# Mutating a nanobody against an ArsR-type helix-turn-helix protein

The target was an HTH arsR-type domain-containing protein from Persicobacteraceae.

Target sequence: MSEQTNHEELLTAEQEANLEKAANMIKSIANPIRLGIVWLLKDGKEMSVSELHKGMGLDQGMVSHYIARMKAQGILNCRKEGKKNLYYIEHKKILNVFKCMKI

Starting nanobody (both chains numbered sequentially): QVQLVESGGGLVQAGGSLRLSCAASGIISSIYDTGWYRQAPGKERELVAGIEVDTGNTYYADSVKGRFTISRDNAKNTVYLQMNSLKPEDTAVYYCAAAALIGAFKRYWGQGTQVTVSS

Folding the sequences together gives this model.
Amino acid sequence: MSEQTNHEELLTAEQEANLEKAANMIKSIANPIRLGIVWLLKDGKEMSVSELHKGMGLDQGMVSHYIARMKAQGILNCRKEGKKNLYYIEHKKILNVFKCMKI
Amino acid sequence: QVQLVESGGGLVQAGGSLRLSCAASGIISSIYDTGWYRQAPGKERELVAGIEVDTGNTYYADSVKGRFTISRDNAKNTVYLQMNSLKPEDTAVYYCAAAALIGAFKRYWGQGTQVTVSS
């Protein structure tokens, strides 16, 4: 039970896969613009691009790009309400980053 | 503060090309996105192209896709807009812009450079 094996890998294939998923999730929010969008959508909020860009104080074209990218990455999703899309956080666990950083 | 200085505008015939440059100075470590906007007479300022500083991902207005290319030289803190196959509809004042976080999200704008495309 105390025998140490040579060449023993420290990570299983499952652990390596989980690390890749975590790294990709972190990359998807790793700047203040993306974090600001997640912040505005916290607590179950759903917002249109129009509401998000105004809340950010940034132009709609730029914010629309960031939202579209985050949706393609699976961080956000949207639903139709009338003629507009309302965006929301798909993977709510990402909000734990704020809790961990006490913000 | 961030200061943006554009260059490269001018008069060109339809089908021609121009290259715009925008050099950034000041608190450049706070810049997270840069891009180009344009405003034609009587119209609202509109996005032309942008580039994410952290990833290098680019995005374009539909009207310029395939004709314009945005790029960034990180060492020089300069963003470029290569404009090919220019049309009279591209005539506008072109503005360099940056999105930065200095206490709050802020937009910084250059003074603009005129691009005129004659038919």

All structures and binding effects described here were predicted by computation, and none was measured.

## Tyr32Phe + Asp33Phe

The Tyr32Phe + Asp33Phe variant was predicted to bind far worse than the starting design, and no reliable complex emerged. In the binder's CDR1, Tyr32 had rested against target Asn31, Pro32 and Ile33, while Asp33 had touched target Met62 and hydrogen-bonded to Tyr66. Phenylalanine cannot make that bond, a plausible cause, although the mutations were not separated.

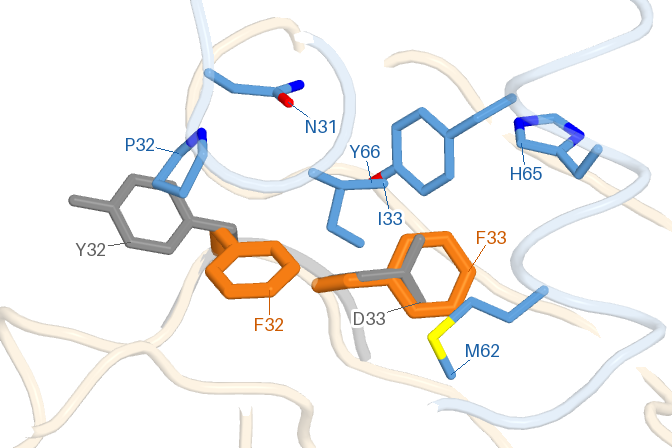
Tyr32Phe + Asp33Phe near target Asn31, Pro32, Ile33, Met62, His65 and Tyr66, with old side chains gray, new ones orange and target residues blue. Each close-up shows one of several predicted models, with close polar atoms joined by dashes; the text follows the consensus of the predictions, so the two can differ.

## Lys106Arg

Lys106Arg probably made no real difference to predicted affinity. Neither side chain at this CDR3 position held a steady contact with the target, and the charge was conserved. The starting sequence remained the working design.

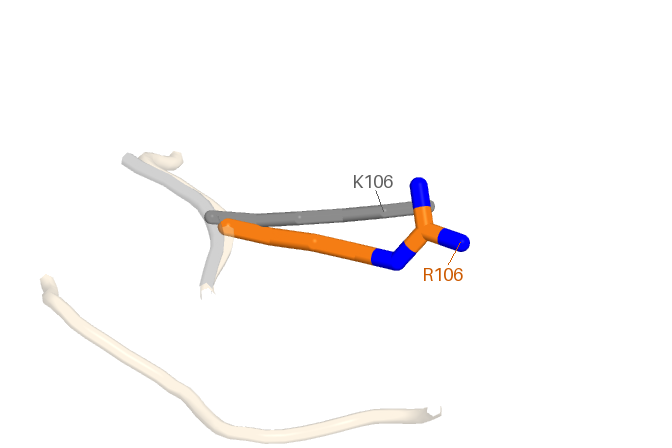
Lys106Arg, with no target residue near enough to draw.

## Asp33Val + Glu52Asp

Asp33Val + Glu52Asp brought a large computed loss in affinity, with no dependable pose. Glu52, in CDR2, had formed a salt bridge with target Arg34, hydrogen-bonded to His65 and lain against His65 and Tyr66. Aspartate keeps the charge but may have fallen short of these partners, while valine at 33 gave up the bond to target Tyr66.

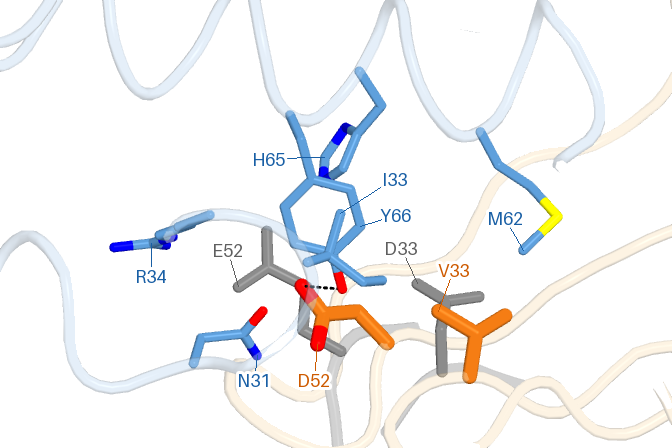
Asp33Val + Glu52Asp near target Asn31, Ile33, Arg34, Met62, His65 and Tyr66.

## Asp33Gly

Introduced alone, Asp33Gly severely impaired predicted binding and left the binder without a convincing placement. This isolated the importance of Asp33. Its hydrogen bond to target Tyr66 and contact with Met62 probably anchored the loop, though glycine may also have loosened the backbone.

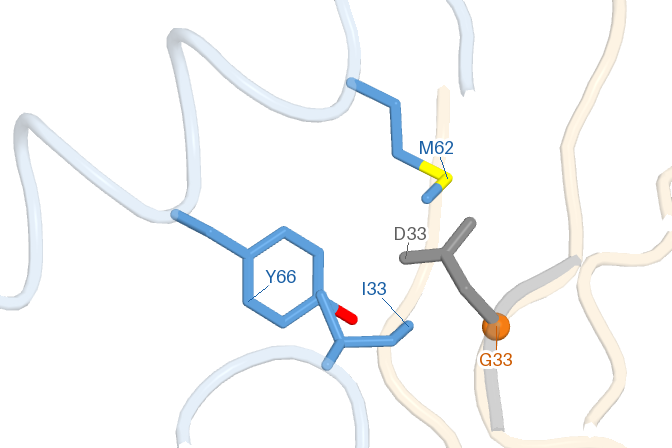
Asp33Gly, overlaid on the earlier pose, near target Ile33, Met62 and Tyr66.

## Glu52Asp + Asn57Thr + Tyr59Ile + Arg107Tyr

Carrying these four mutations, the binder was expected to attach far less firmly, and its pose was unresolved. Besides shortening Glu52, they removed the Tyr59 ring from target Met62 and His65, and the Arg107 charge that paired with target Asp59. Binder Asn57 had only grazed target Arg69. No single mutation could be blamed.

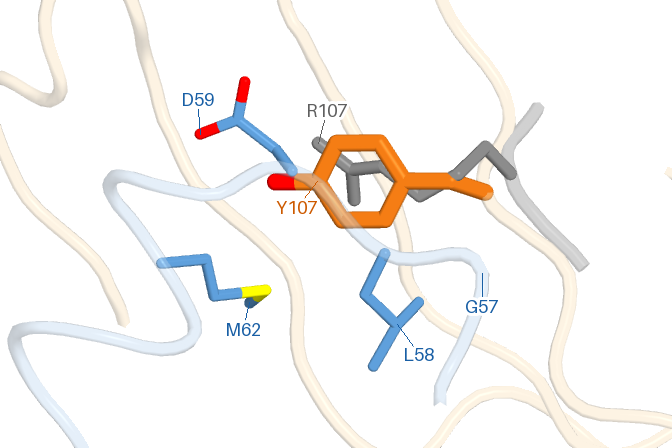
Arg107Tyr near target Gly57, Leu58, Asp59 and Met62.

## Thr34Met + Ile102Val

Thr34Met + Ile102Val looked neither better nor worse in predicted binding. Neither binder position, in CDR1 and CDR3 respectively, engaged the target steadily before or after. Binder Asn57 settled against target Arg69 without evident benefit, and the pair was not kept.

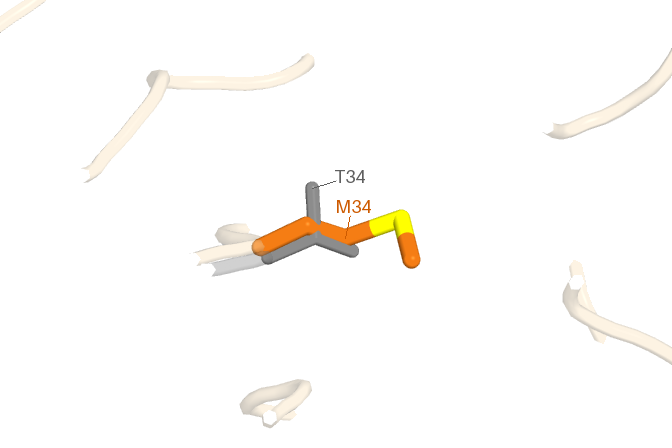
Thr34Met, with no target residue within drawing range.

## Asp54Ser

The Asp54Ser variant was predicted to bind better and became the working design. In CDR2, Asp54 had hydrogen-bonded to target Asn31 and formed a salt bridge with Arg34; serine instead bonded to the backbone of target Ala30. Binder Asn57 gained contact with target Arg69, and binder Tyr59 with Tyr66, while Glu52 lost its bond to His65. The gain may have reflected this wider adjustment, which evidently outweighed the lost salt bridge.

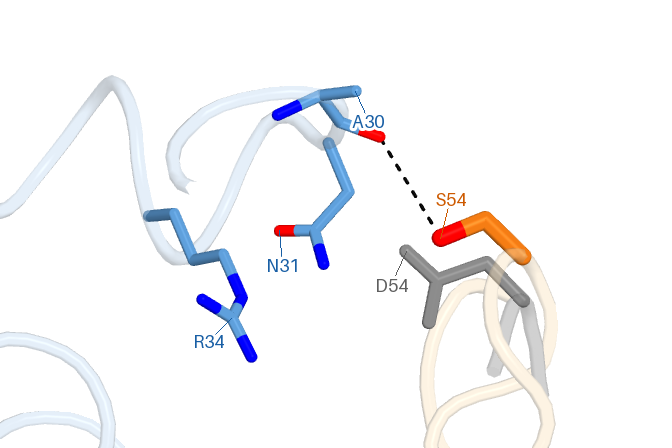
Asp54Ser near target Ala30, Asn31 and Arg34.

## Ser54Ala + Tyr59Arg

Ser54Ala + Tyr59Arg probably cost affinity, according to the prediction. Alanine lacked the hydroxyl that had reached target Ala30. Arginine still lay against target Met62 and His65 but no longer Tyr66, and binder Ala99 lost contact with Met62. Glu52 regained its bond to target His65, which apparently did not compensate.

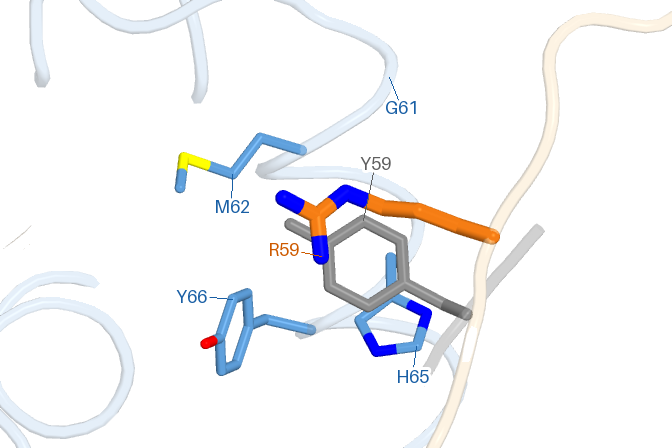
Tyr59Arg near target Gly61, Met62, His65 and Tyr66.

## Tyr32Phe + Asp33Ser + Glu52Met + Tyr59Phe

This combination gave a large computed drop in affinity and no trustworthy complex. Both tyrosines kept their rings, but two carboxylates disappeared: that of Asp33, bonded to target Tyr66, and that of Glu52, then engaging target Asn31 and Arg34. Losing these acids seemed the likelier explanation.

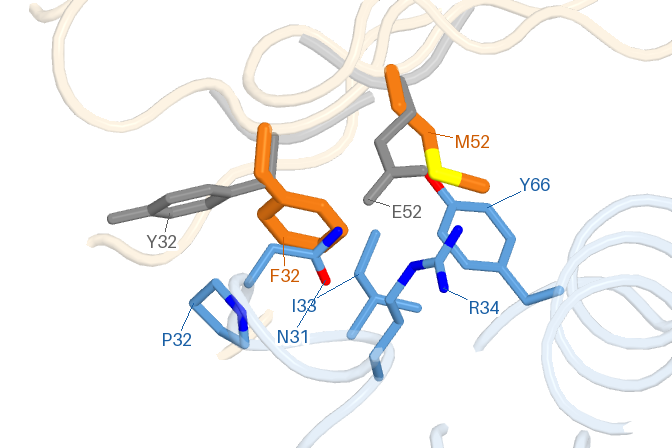
Tyr32Phe and Glu52Met, overlaid on the earlier pose, near target Asn31, Pro32, Ile33, Arg34 and Tyr66.

## Asp33Leu + Glu52Asn

In the working design, Asp33Leu + Glu52Asn sharply weakened predicted binding, again without a settled pose. Leucine resembles aspartate in shape but cannot hydrogen-bond to target Tyr66, and neutral asparagine cannot form a salt bridge with target Arg34. The result suggested that filling the space was insufficient.

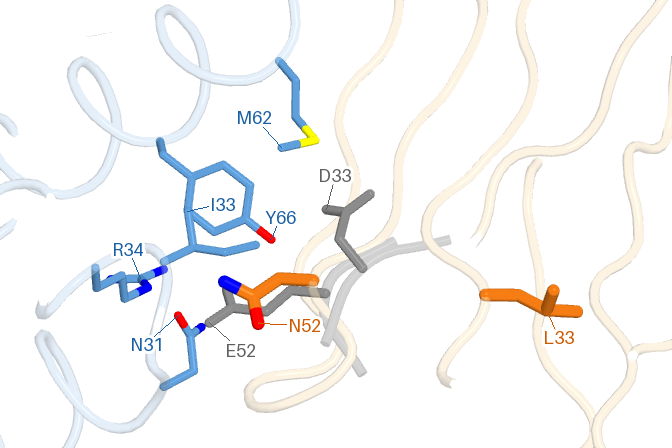
Asp33Leu + Glu52Asn, overlaid on the earlier pose, near target Asn31, Ile33, Arg34, Met62 and Tyr66.

## Phe105Asp

With Phe105Asp, the binder was expected to hold the target less firmly. This CDR3 ring had covered a nonpolar patch formed by target Pro32, Ile33, Met56 and Leu58. Aspartate made no lasting contact, presumably because burying a charge there is costly. A new hydrogen bond from binder Lys106 to the backbone of target Met56 did not offset the loss.

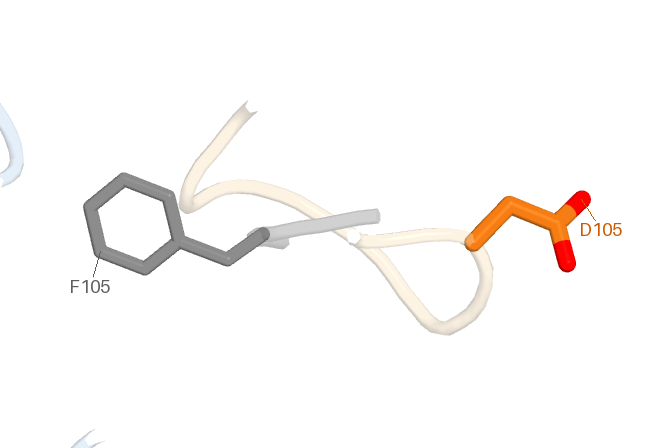
Phe105Asp, with the old binder laid onto the new pose and no target residue close enough to show.

## Ser54Ala + Tyr59Leu

Ser54Ala + Tyr59Leu looked like a far worse binder in the prediction, which found no reliable pose. Alanine again removed the bond to target Ala30. Since the Ser54Ala + Tyr59Arg variant had retained a pose, branched leucine seemed a poorer substitute than long, flexible arginine along target Met62, His65 and Tyr66.

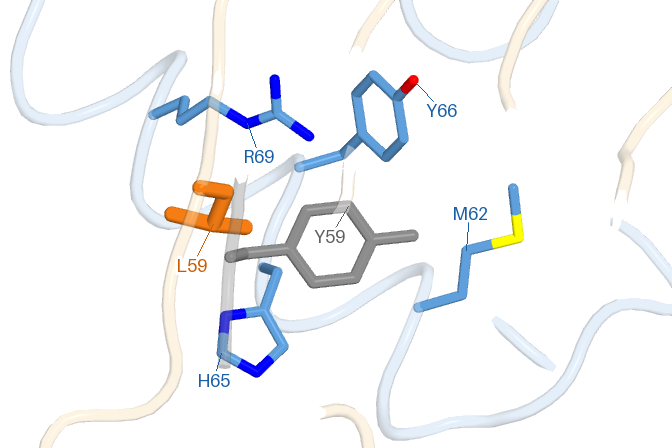
Tyr59Leu near target Met62, His65, Tyr66 and Arg69.

## Ser54Leu + Arg107Met

The Ser54Leu + Arg107Met variant was predicted to bind better and became the working design. Leucine traded the bond to target Ala30 for packing against Asn31. In CDR3, methionine lay against target Leu58 and Asp59, giving up arginine's salt bridge. In the binder's framework, Tyr37 lost its hydrogen bond to target Asp59, and Leu47 gained contact with His65. Nonpolar packing may have repaid the lost polar bonds, but neither mutation could be credited alone.

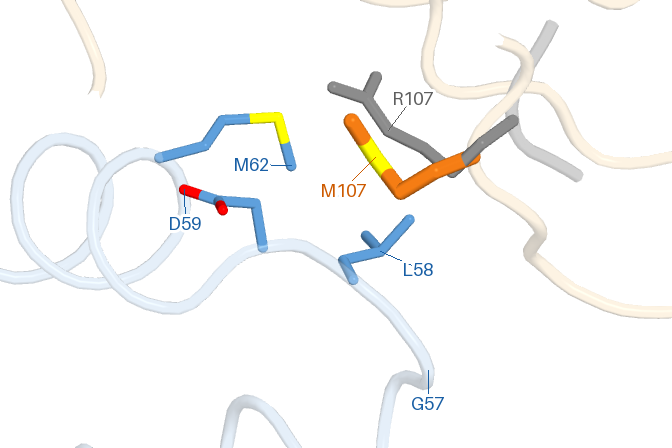
Arg107Met near target Gly57, Leu58, Asp59 and Met62.

## Thr34Val + Leu54Asp + Phe105Leu + Lys106Arg

These four mutations gave a probable gain in computed affinity, and all entered the working design. Restored Asp54 recovered its bonds to target Asn31 and Arg34, and binder Glu52 re-engaged His65. Leu105 still covered target Pro32, Ile33 and Leu58, though not Met56. Val34 made no steady contact, and Arg106 only brushed target Leu58.

Binder Tyr32 regained target Asn31, while Leu47, Asn57 and Tyr59 lost contact with target His65, Arg69 and Tyr66, respectively. Because replacing Asp54 had earlier helped, its value may have depended on the surrounding sequence, or the gain may have come from the other mutations.

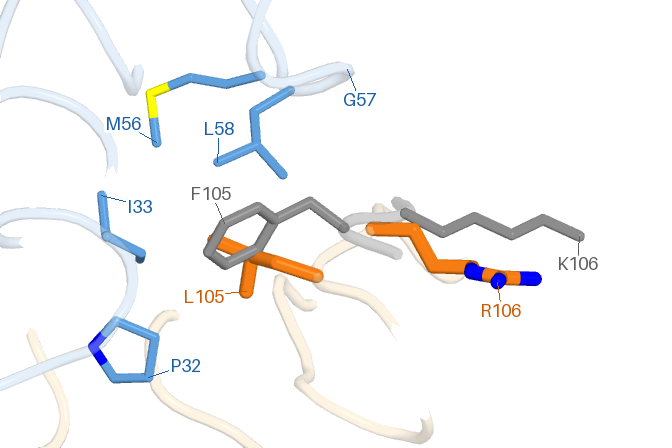
Phe105Leu and Lys106Arg near target Pro32, Ile33, Met56, Gly57 and Leu58.

## Tyr59Thr + Leu101Pro

Tyr59Thr + Leu101Pro produced a computed loss in affinity. Threonine still touched target His65, and proline, in CDR3, still touched target Pro32. However, binder Tyr32 lost target Ile33, and Glu52 exchanged His65 for a bond to Asn31. A smaller side chain or a stiffer loop may have disturbed these neighbors.

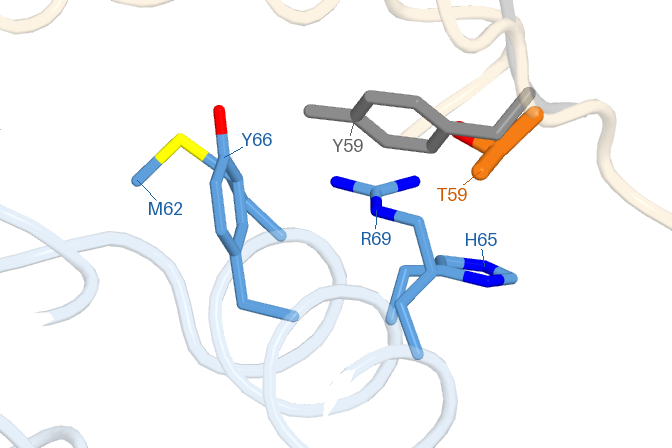
Tyr59Thr near target Met62, His65, Tyr66 and Arg69.

## Tyr32Val + Asp33Val

Tyr32Val + Asp33Val greatly impaired predicted binding, although a pose survived. Val32 kept tyrosine's partners, whereas Val33 retained target Met62 but lost Tyr66. Binder Glu52 left target His65 to bond with Asn31 and Tyr66, and Leu47 lost target Gly61. The rearrangement suggested that a bond from elsewhere could not replace that of Asp33.

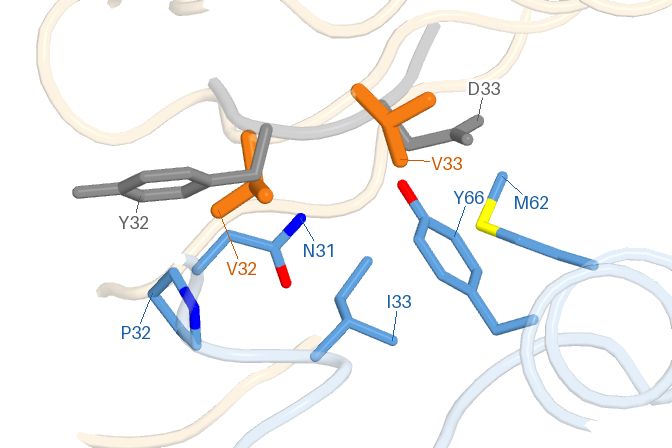
Tyr32Val + Asp33Val near target Asn31, Pro32, Ile33, Met62 and Tyr66.

## Tyr32Asp + Asp33Leu + Tyr59Met + Ala99Ser

Carrying this set, the binder was expected to attach much less firmly, and it could not be placed reliably. The mutations removed the rings facing target Pro32 and His65, and added polarity at binder position 99, beside target Met62. Losing Asp33 might alone have sufficed; an aspartate one position earlier offered no rescue.

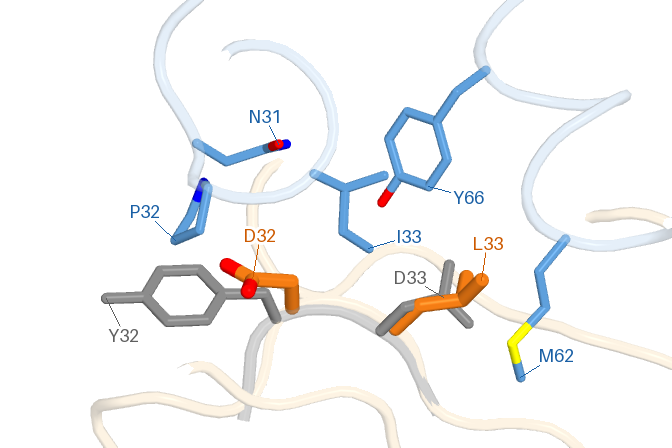
Tyr32Asp and Asp33Leu near target Asn31, Pro32, Ile33, Met62 and Tyr66.

## Tyr32Glu + Asn57Asp

Tyr32Glu + Asn57Asp looked about equal to the working design in predicted binding and was not kept. Glutamate lay against target Pro32 and Ile33, presumably through its methylene groups, but lost Asn31. Asp57 formed a salt bridge with target Arg69. Both mutations may have been neutral, or their effects may have cancelled.

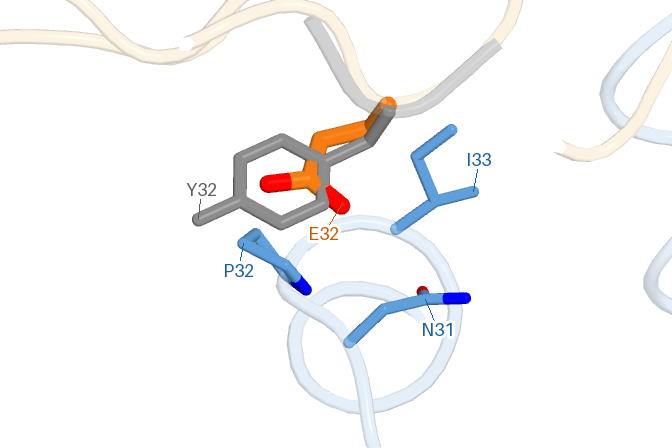
Tyr32Glu near target Asn31, Pro32 and Ile33.

## The final design and what the target favors

The best design carried Thr34Val + Phe105Leu + Lys106Arg + Arg107Met, with position 54 back at aspartate. It was predicted to bind far better than the start, through a confidently modelled interface.

Final sequence: QVQLVESGGGLVQAGGSLRLSCAASGIISSIYDVGWYRQAPGKERELVAGIEVDTGNTYYADSVKGRFTISRDNAKNTVYLQMNSLKPEDTAVYYCAAAALIGALRMYWGQGTQVTVSS

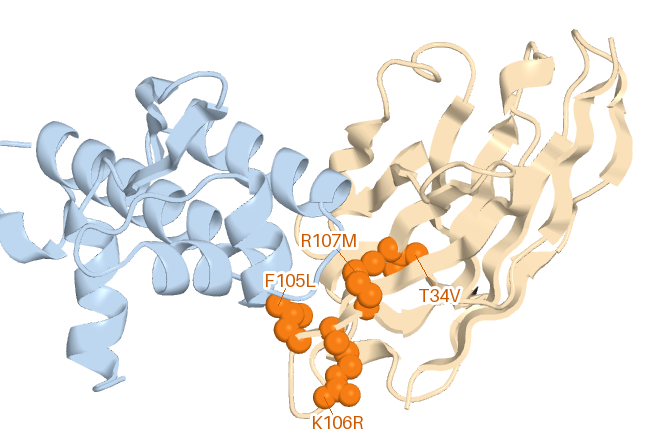
The final complex, with the target pale blue, the binder pale orange and side chains differing from the start as orange spheres.

Above all, the predictions favored Asp33 against target Met62 and Tyr66: every variant lacking it fared far worse. They also favored Glu52 reaching target Arg34 and His65, and Tyr59 against His65, although neither was mutated alone. Binder position 54, beside target Asn31, was more permissive, with serine, leucine and aspartate each appearing in an improved design.

Around this polar center, the predictions favored nonpolar packing: leucine or phenylalanine at 105 over target Pro32, Ile33 and Leu58, and Met107, which ended against Leu58 and Met62. Binder Tyr32 and Leu101 also covered target Pro32, though an aromatic ring at 32 did not appear essential. Binder Ala99, Tyr37 and Leu47 completed the interface at target Met62, Asp59 and Gly61, respectively.

The predictions argued against replacing Asp33, shortening or neutralizing Glu52, removing the Tyr59 ring, or placing an acid at 105. They also gave no reason to prize salt bridges for their own sake: two improvements each surrendered one, and the variant that added one to target Arg69 gained nothing overall.